# Designing a minibinder against an AbiEi family antitoxin

The target is a type IV toxin-antitoxin system AbiEi family antitoxin domain-containing protein from Thermoleophilia.

Target sequence: MPGFRYTQLAERAAETFGYLTGEDARDLGVPMGTLNALARRGQLERVDHGTYRVPLIPPNRLDPYMLATLWPDRRGRISHESALDLYGISDVNPDKIHITVPAGYRTHREIPPLYVLHREDLQPTDQDSFEGVPVVTATKAIRQAHEQRLRRSLVEQAIDEAARGGWLRRREATQLRAELLGEPVA

Starting binder sequence: SRSEWRKKAKKNIPENGEKVEKMTMKEVYELAIRNYKEALKEYSGERARAWFKFNLAKEQKKLAALQ

This is the structural model for those sequences.
């Protein structure tokens, strides 16, 4: 039955692009000593403190985004300019990955310089998934980026491209333009 | 595409973990290297390619350290 646990871990890991955290082990009833032993034998690879990767699972082009959502104890969603970039709806080029976590999220760990944590309790209607990556909705991302003073032209582009790509209905786009850019509602 | 990636991922998971338990560390590192090289052939985005190159180099270093 030893291989049974590895298969369970690998199937769980596939949901998050081949990555595992201690929470996955706990959910499957797998002791942390087992994860550590698998890592010592090379059957898992350590990626970060408390995060492992199953080598058999192929890499995903969105791996850096997935890892960013897992770092804050799996409480993160890609947001703000990073969500605009992930959706491909604006010509933003953020240097860091923006992650929204619950308002009460606290950690003793130093936040990696690559990440920007935003503390806000998201409503279920603010939550979405992009190719398996936890992300805020396009609407929420546009509002968040606007609140952070993203240039008007990039906000306009995001609304137009989100509508063109099917992330916003026409009426939603009109409402956002009115709300964020002061354009008249027809 | 996401659907194609998921199919590849599921295919690579053994129904019984015995195959992985029989693999040497060398074989595991060689597999990881092949996976990153294949990803580099399939994808042209700069952020993803940088990530794949970084991890490819890490795996190559691990393999070399085995002697």
């Amino acid at each position: 039955m030893p291989g049974f646990r590895y298969t369970q871990l690998a199937e769980r890991a596939a949901e998050t692009f081949g990555y595992l955290t201690g929470e996955d082990a706990r959910d499957l009833g797998v002791p942390m000593g087992t994860l550590n032993a698998l890592a010592r034998r090379g059957q898992l690879e350590r990626v970060d403190h408390g995060t492992y990767r199953v080598p058999l699972i192929p890499p995903n082009r969105l791996d850096p985004y997935m890892l960013a959502t897992l770092w804050p104890d799996r409480r993160g969603r890609i947001s703000h300019e990073s969500a605009l970039d992930l959706y491909g709806i604006s010509d933003v080029n953020p240097d860091k990955i923006h992650i929204t976590v619950p308002a009460g999220y606290r950690t003793h760990r130093e936040i990696p310089p690559l990440y920007v944590l935003h503390r806000e309790d998201l409503q279920p209607t603010d939550q979405d998934s992009f190719e398996g990556v936890p992300v805020v909705t396009a609407t929420k991302a546009i509002r968040q980026a606007h609140e952070q003073r993203l240039r008007r032209s990039l906000v306009e582009q995001a609304i137009d491209e989100a509508a063109r790509g099917g992330w916003l209905r026409r009426r939603e786009a009109t409402q956002l333009r009115a709300e964020l850019l002061g354009e008249p509602v027809a | 595409s996401r659907s194609e990636w998921r199919k590849k991922a599921k295919k690579n998971i053994p129904e019984n973990g015995e195959k992985v338990e029989k693999m040497t560390m060398k074989e595991v590192y060689e597999l990881a290297i092949r996976n990153y090289k294949e990803a580099l052939k399939e994808y042209s985005g700069e952020r993803a390619r940088a990530w794949f190159k970084f991890n490819l180099a890490k795996e190559q270093k691990k393999l070399a350290a085995l002697q």

All structures and effects on binding described here are computed predictions, not laboratory measurements.

1. The first variant combines N12D, V20T and F54Y, and scores far below the starting design. Binder Asn12 hydrogen-bonds to the backbone of target Leu56, a bond lost with aspartate, whose charged side chain is not a donor. Thr20 still rests against target Tyr6 and Leu56 but gives up valine's packing and backbone hydrogen bond with Gln43. Position 54 makes no lasting contact in either form. The starting sequence remains the best design so far.

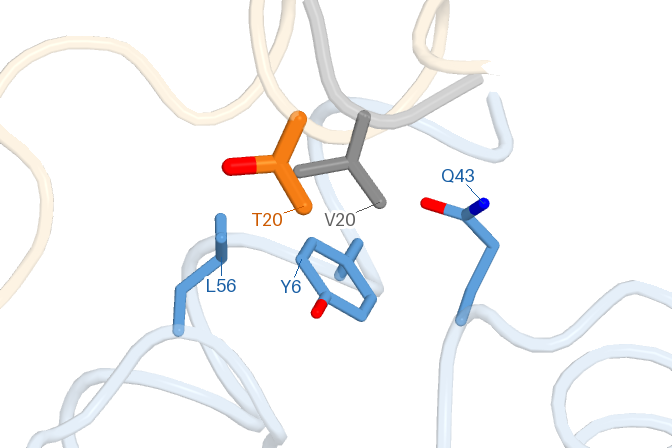
V20T beside target Tyr6, Gln43 and Leu56, with the old side chain gray, the new one orange and the target residues blue. Here and below, any dashes link polar atoms that lie close in one sampled model; the description keeps to bonds found in a majority of the models.

2. The replacements I13L, E15P and W51Y are together predicted to diminish binding. Leu13 keeps isoleucine's partners, and Tyr51 preserves the packing against target Asp63, Pro64 and Leu67 while adding a hydrogen bond to Tyr19. However, binder Trp5 loses its contact with target Ile57 and its bond to the Pro58 backbone. Proline may distort the binder's first helix, although its effect is not isolated. The variant is set aside.

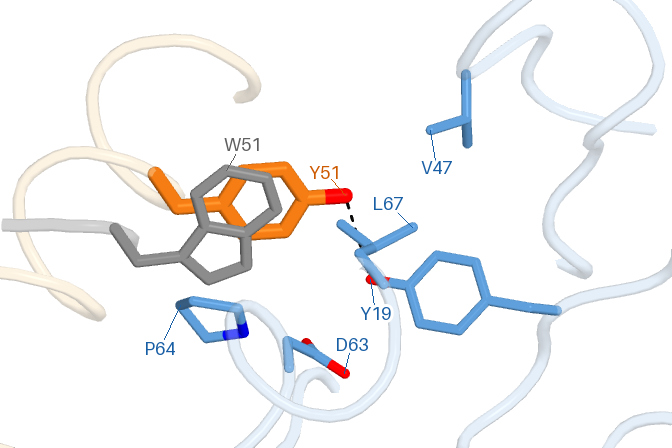
W51Y among target Tyr19, Asp63, Pro64 and Leu67.

3. With R2A, K8M and Y36L, the binder scores below the best design so far. Ala2 and Leu36 retain the contacts with target Glu131 and Pro59, respectively. Met8, however, does not lie against target Pro58 as lysine does, and binder Trp5 also leaves that proline. Poorer coverage of its ring may outweigh a new salt bridge between binder Lys10 and target Glu15. None of the replacements is kept.

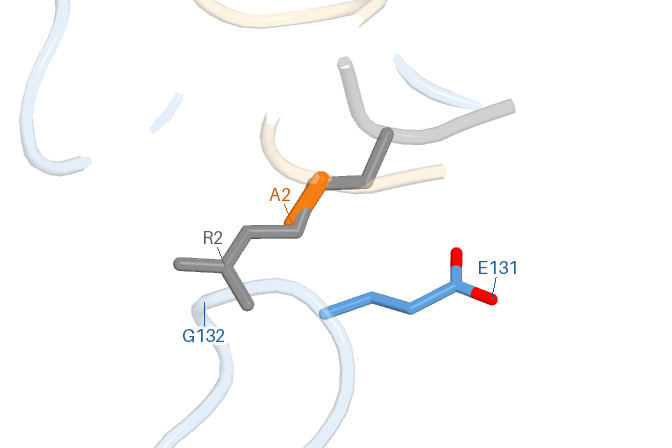
R2A near target Glu131 and Gly132.

4. A variant carrying A9S, N12A and E15I is predicted to diminish binding sharply. Ser9 loses alanine's contact with target Pro58, and Ala12 lacks the amide that bonds to the Leu56 backbone. Ile15 finds a nonpolar patch formed by target Ala10, Ala14 and Ile57, but the binder shifts, and its Trp5 leaves target Phe17 and Ile57. The new patch seems a poor exchange for the original seating, and the variant is dropped.

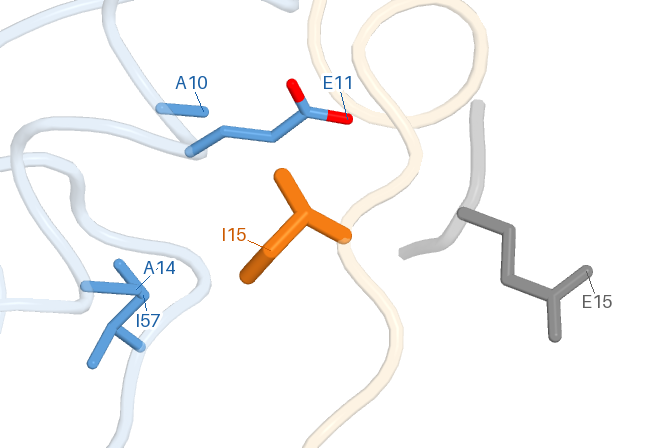
E15I beside target Ala10, Ala14 and Ile57, with the old binder superimposed on the new pose.

5. Next come E15Y, E21R and Y43F, which score far below the best design so far. In that design, binder Glu21 touches target Pro2 and hydrogen-bonds to the Gly3 backbone, while binder Tyr43 lies against target Arg61. The variant cannot be placed reliably on the target, so its contacts offer no explanation. It is not carried forward.

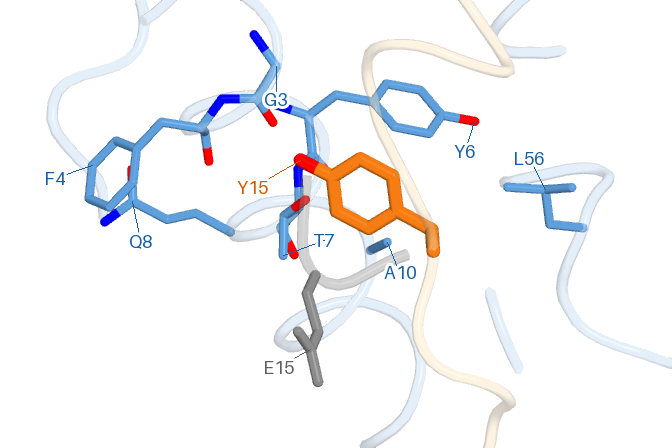
E15Y near target Tyr6, Thr7 and Ala10, with the variant superimposed on the earlier design's pose.

6. Introducing N12M, I13K and P14G is predicted to diminish binding greatly. Binder Ile13 covers target Ala10, Glu11 and Ile57, whereas lysine reaches only Glu11, abandoning the nonpolar partners. Met12 loses the bond to target Leu56, and Gly14 only grazes Thr7, with which proline makes a backbone hydrogen bond. Added charge and flexibility probably loosen this stretch of the first helix. The starting design stands.

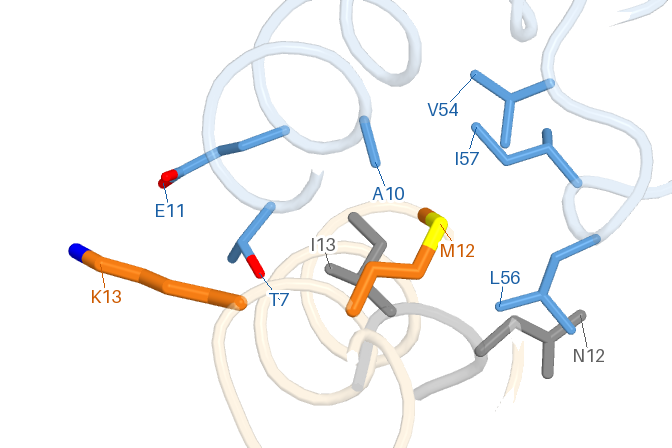
I13K and N12M near target Ala10, Glu11, Leu56 and Ile57, with the old binder superimposed on the new pose.

7. The variant with W5R, K8I and K10E scores below the best design so far. Binder Trp5 spreads across target Phe17 and the Ile57–Asn60 loop segment, hydrogen-bonding to the backbone at Pro58 and Pro59. None of the new residues holds a steady contact, and the bonds from binder Asn12 and Pro14 also disappear. A flexible, charged arginine appears ill suited to a site that accommodates a broad ring. These replacements are discarded.

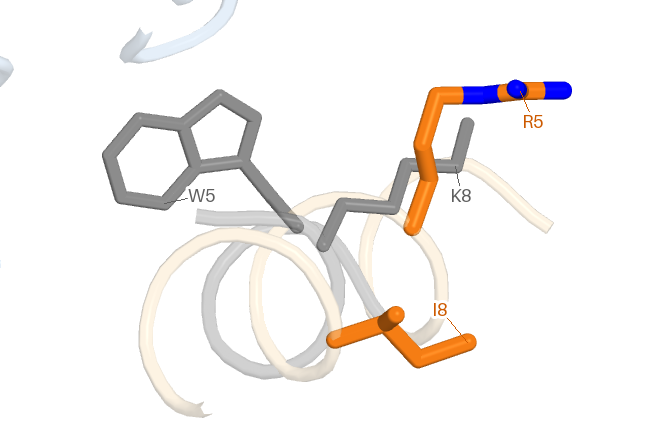
W5R and K8I, with the old binder superimposed on the new pose and no target residue near enough to draw.

8. Together, I13V, N35R and E59K score far below the best design so far. The shorter Val13 no longer reaches target Ile57, which binder Trp5 also leaves. Arg35 stays against target Pro58 and Pro59, but bonds to the backbone of Leu56 instead of Pro55. Lys59 removes a like-charge pairing with target Glu45, yet any benefit seems outweighed, perhaps by the uncovering of Ile57. The variant is not retained.

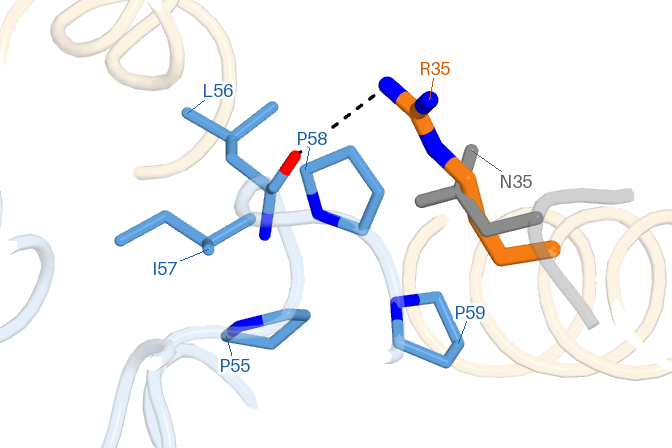
N35R along the target loop from Pro55 to Pro59.

9. Combining W5H, E21N and E59K is predicted to diminish binding markedly. Lys59 now forms a salt bridge with target Glu45, and Asn21 trades target Pro2 and Gly3 for a hydrogen bond to Gln43. His5 merely brushes target Gly132, losing all of tryptophan's loop contacts. As with arginine in variant 7, this suggests that the large indole ring is hard to replace. The best design so far is unchanged.

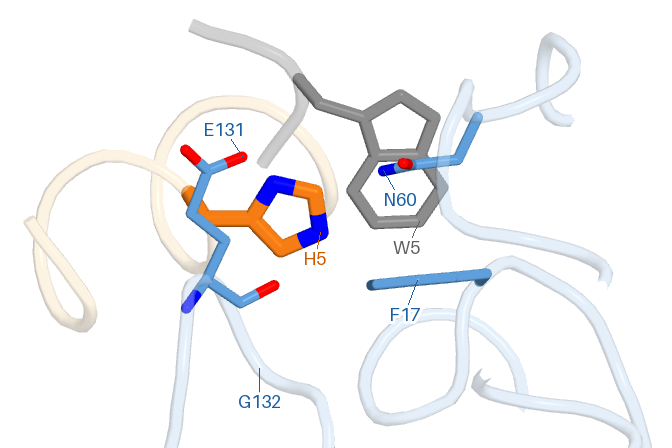
W5H near target Phe17, Asn60 and Gly132, with the old binder superimposed on the new pose.

10. A binder bearing A9G, E18I and V20A scores far below the starting design. Gly9 has no methyl group to set against target Pro58, and Ala20 keeps Leu56 but loses Tyr6 and Gln43. Ile18 offers only a glancing contact with target Thr7. The binder settles in a different position, plausibly because the trimmed side chains help to locate it. The variant is set aside.

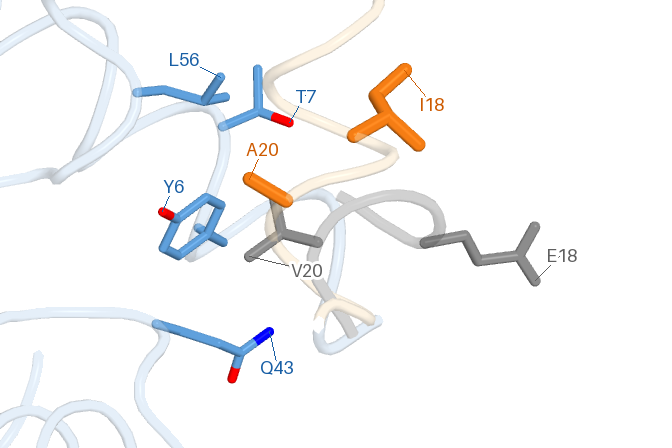
V20A and E18I beside target Tyr6, Thr7, Gln43 and Leu56.

11. The replacements N35L, R47L and W51F are predicted to boost binding. Leu35 gives up asparagine's bond to the target Pro55 backbone and nestles against Leu56 and Pro59. Leu47 forgoes arginine's hydrogen bond to target Tyr65 and salt bridge with Asp85, lying instead across Pro64 and Tyr65. Phe51 keeps tryptophan's partners with a smaller ring. These largely nonpolar surfaces seem to reward well-fitted hydrocarbon over polar links, though no single replacement can take the credit. This variant becomes the best design so far.

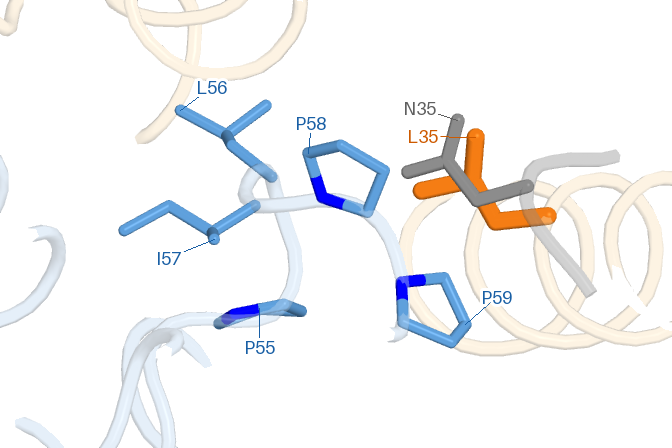
N35L along the target loop from Pro55 to Pro59.

12. Built on variant 11, the combination of E15F, A48W and K62A scores far below it. Beforehand, binder Ala48 sits against target Arg61, binder Lys62 only skims target Glu45, and binder Glu15 has no regular partner. Tryptophan may be too bulky for position 48, but no dependable arrangement of the complex emerges to support that guess. Variant 11 is retained.

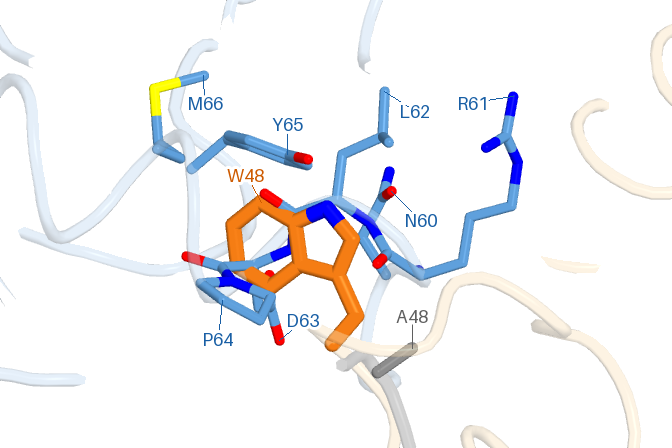
A48W near target Arg61, Asp63 and Pro64, with the variant superimposed on the earlier design's pose.

13. Adding R2A, Y36S and F52Y to the best design so far is predicted to diminish binding. Ala2 still touches target Glu131, but the small Ser36 loses tyrosine's contact with Pro59. Tyr52 gains hydrogen bonds to target Asp63 and the Asn60 backbone, while both it and binder Ala48 cease to pack against target Arg61. The new polar bonds apparently fail to repay the lost packing, and the replacements are dropped.

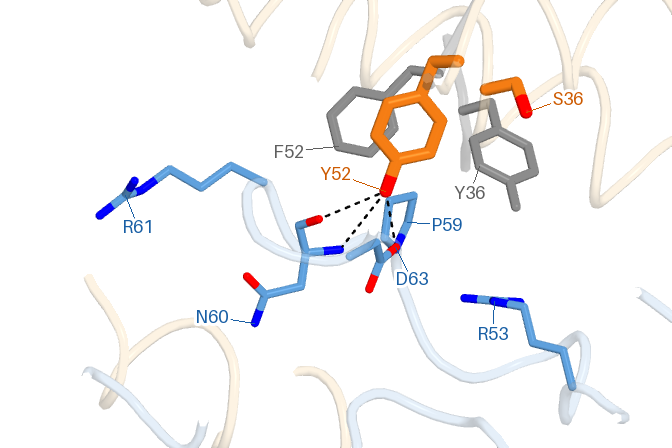
F52Y and Y36S near target Pro59, Asn60, Arg61 and Asp63.

14. The variant with L35I, L47I and F51L scores far below the best design so far. Ile35 and Leu51 keep their predecessors' partners, Ile47 exchanges target Tyr65 for Ile97, and binder Phe52 leaves target Asn60. Such modest changes do not readily explain so large a drop. Beta-branched isoleucine may suit the binder's helices less well than leucine, or position 51 may need a flat ring. Variant 11 stays in place.

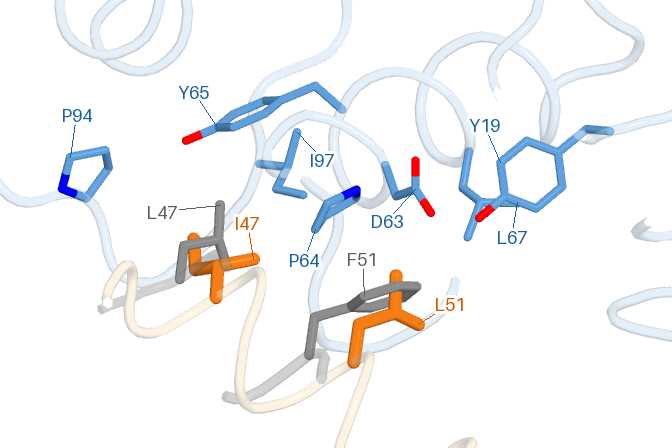
F51L and L47I among target Pro64, Tyr65, Leu67 and Ile97.

15. With K10Y, M25K and V28L, the binder scores above the best design so far. Where Lys10 has no steady partner, Tyr10 leans on target Ala14 and hydrogen-bonds to target Glu15. Met25 touches target Gly42, whereas Lys25 lies along Arg41 and bonds to the Arg40 backbone. The longer Leu28 exchanges valine's contact with target Pro55 for Gly42 and Gln43. Jointly, the replacements appear to extend the interface along the target's helices, and all are kept.

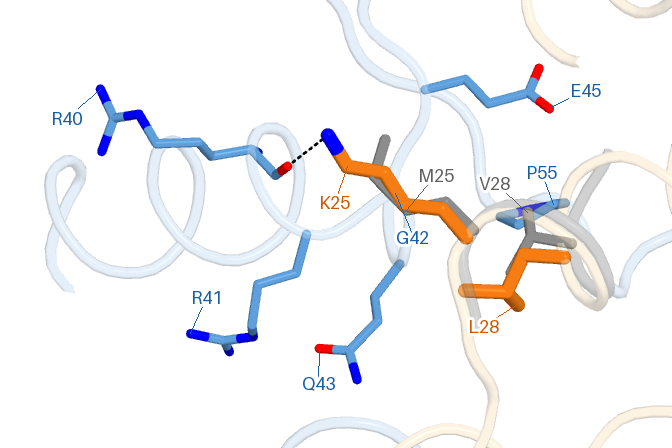
V28L and M25K beside target Arg40, Arg41, Gly42 and Gln43.

Variant 15 is the best design overall, carrying K10Y, M25K, V28L, N35L, R47L and W51F. It scores far above the starting design, and its interface is predicted with confidence.

Final binder sequence: SRSEWRKKAYKNIPENGEKVEKMTKKELYELAIRLYKEALKEYSGELARAFFKFNLAKEQKKLAALQ

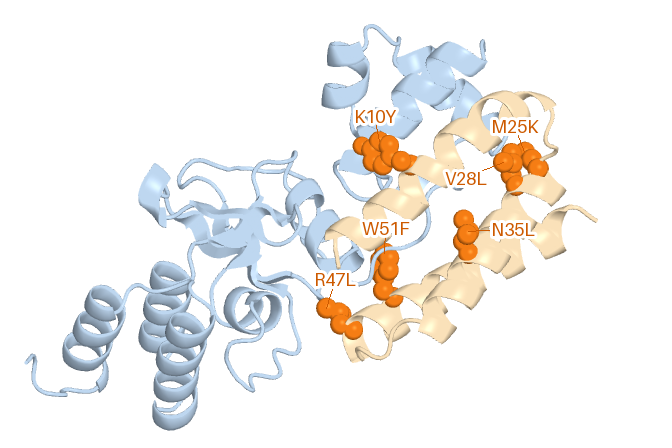
The whole final complex, with the target pale blue, the binder pale orange and the side chains that differ from the start shown as orange spheres.

Against this target, the predictions favor a binder that covers the Pro55–Arg61 loop and neighboring helices with closely fitted, mostly nonpolar side chains. Because the replacements come in groups, each positional preference is an inference. On the binder's first helix, the favored pattern is a broad ring at Trp5, a small methyl group at Ala9, a hydrogen-bonding amide at Asn12, and branched hydrocarbons at Ile13 and Val20. Tyr10 adds both packing and a polar bond.

On the binder's second helix, the predictions favor Lys25 reaching the target backbone, leucines at 28, 31 and 35, and the Tyr36 ring over target Pro59. On the third, they favor Leu47 and Phe51 around target Pro64, with a small Ala48 and an aromatic Phe52 against target Arg61. They disfavor shrinking the side chains at binder positions 5, 13, 20 and 36, adding glycine or proline to the first helix, and treating isoleucine and leucine as interchangeable. They also argue against gaining a hydrogen bond or salt bridge at the expense of packing along the target loop.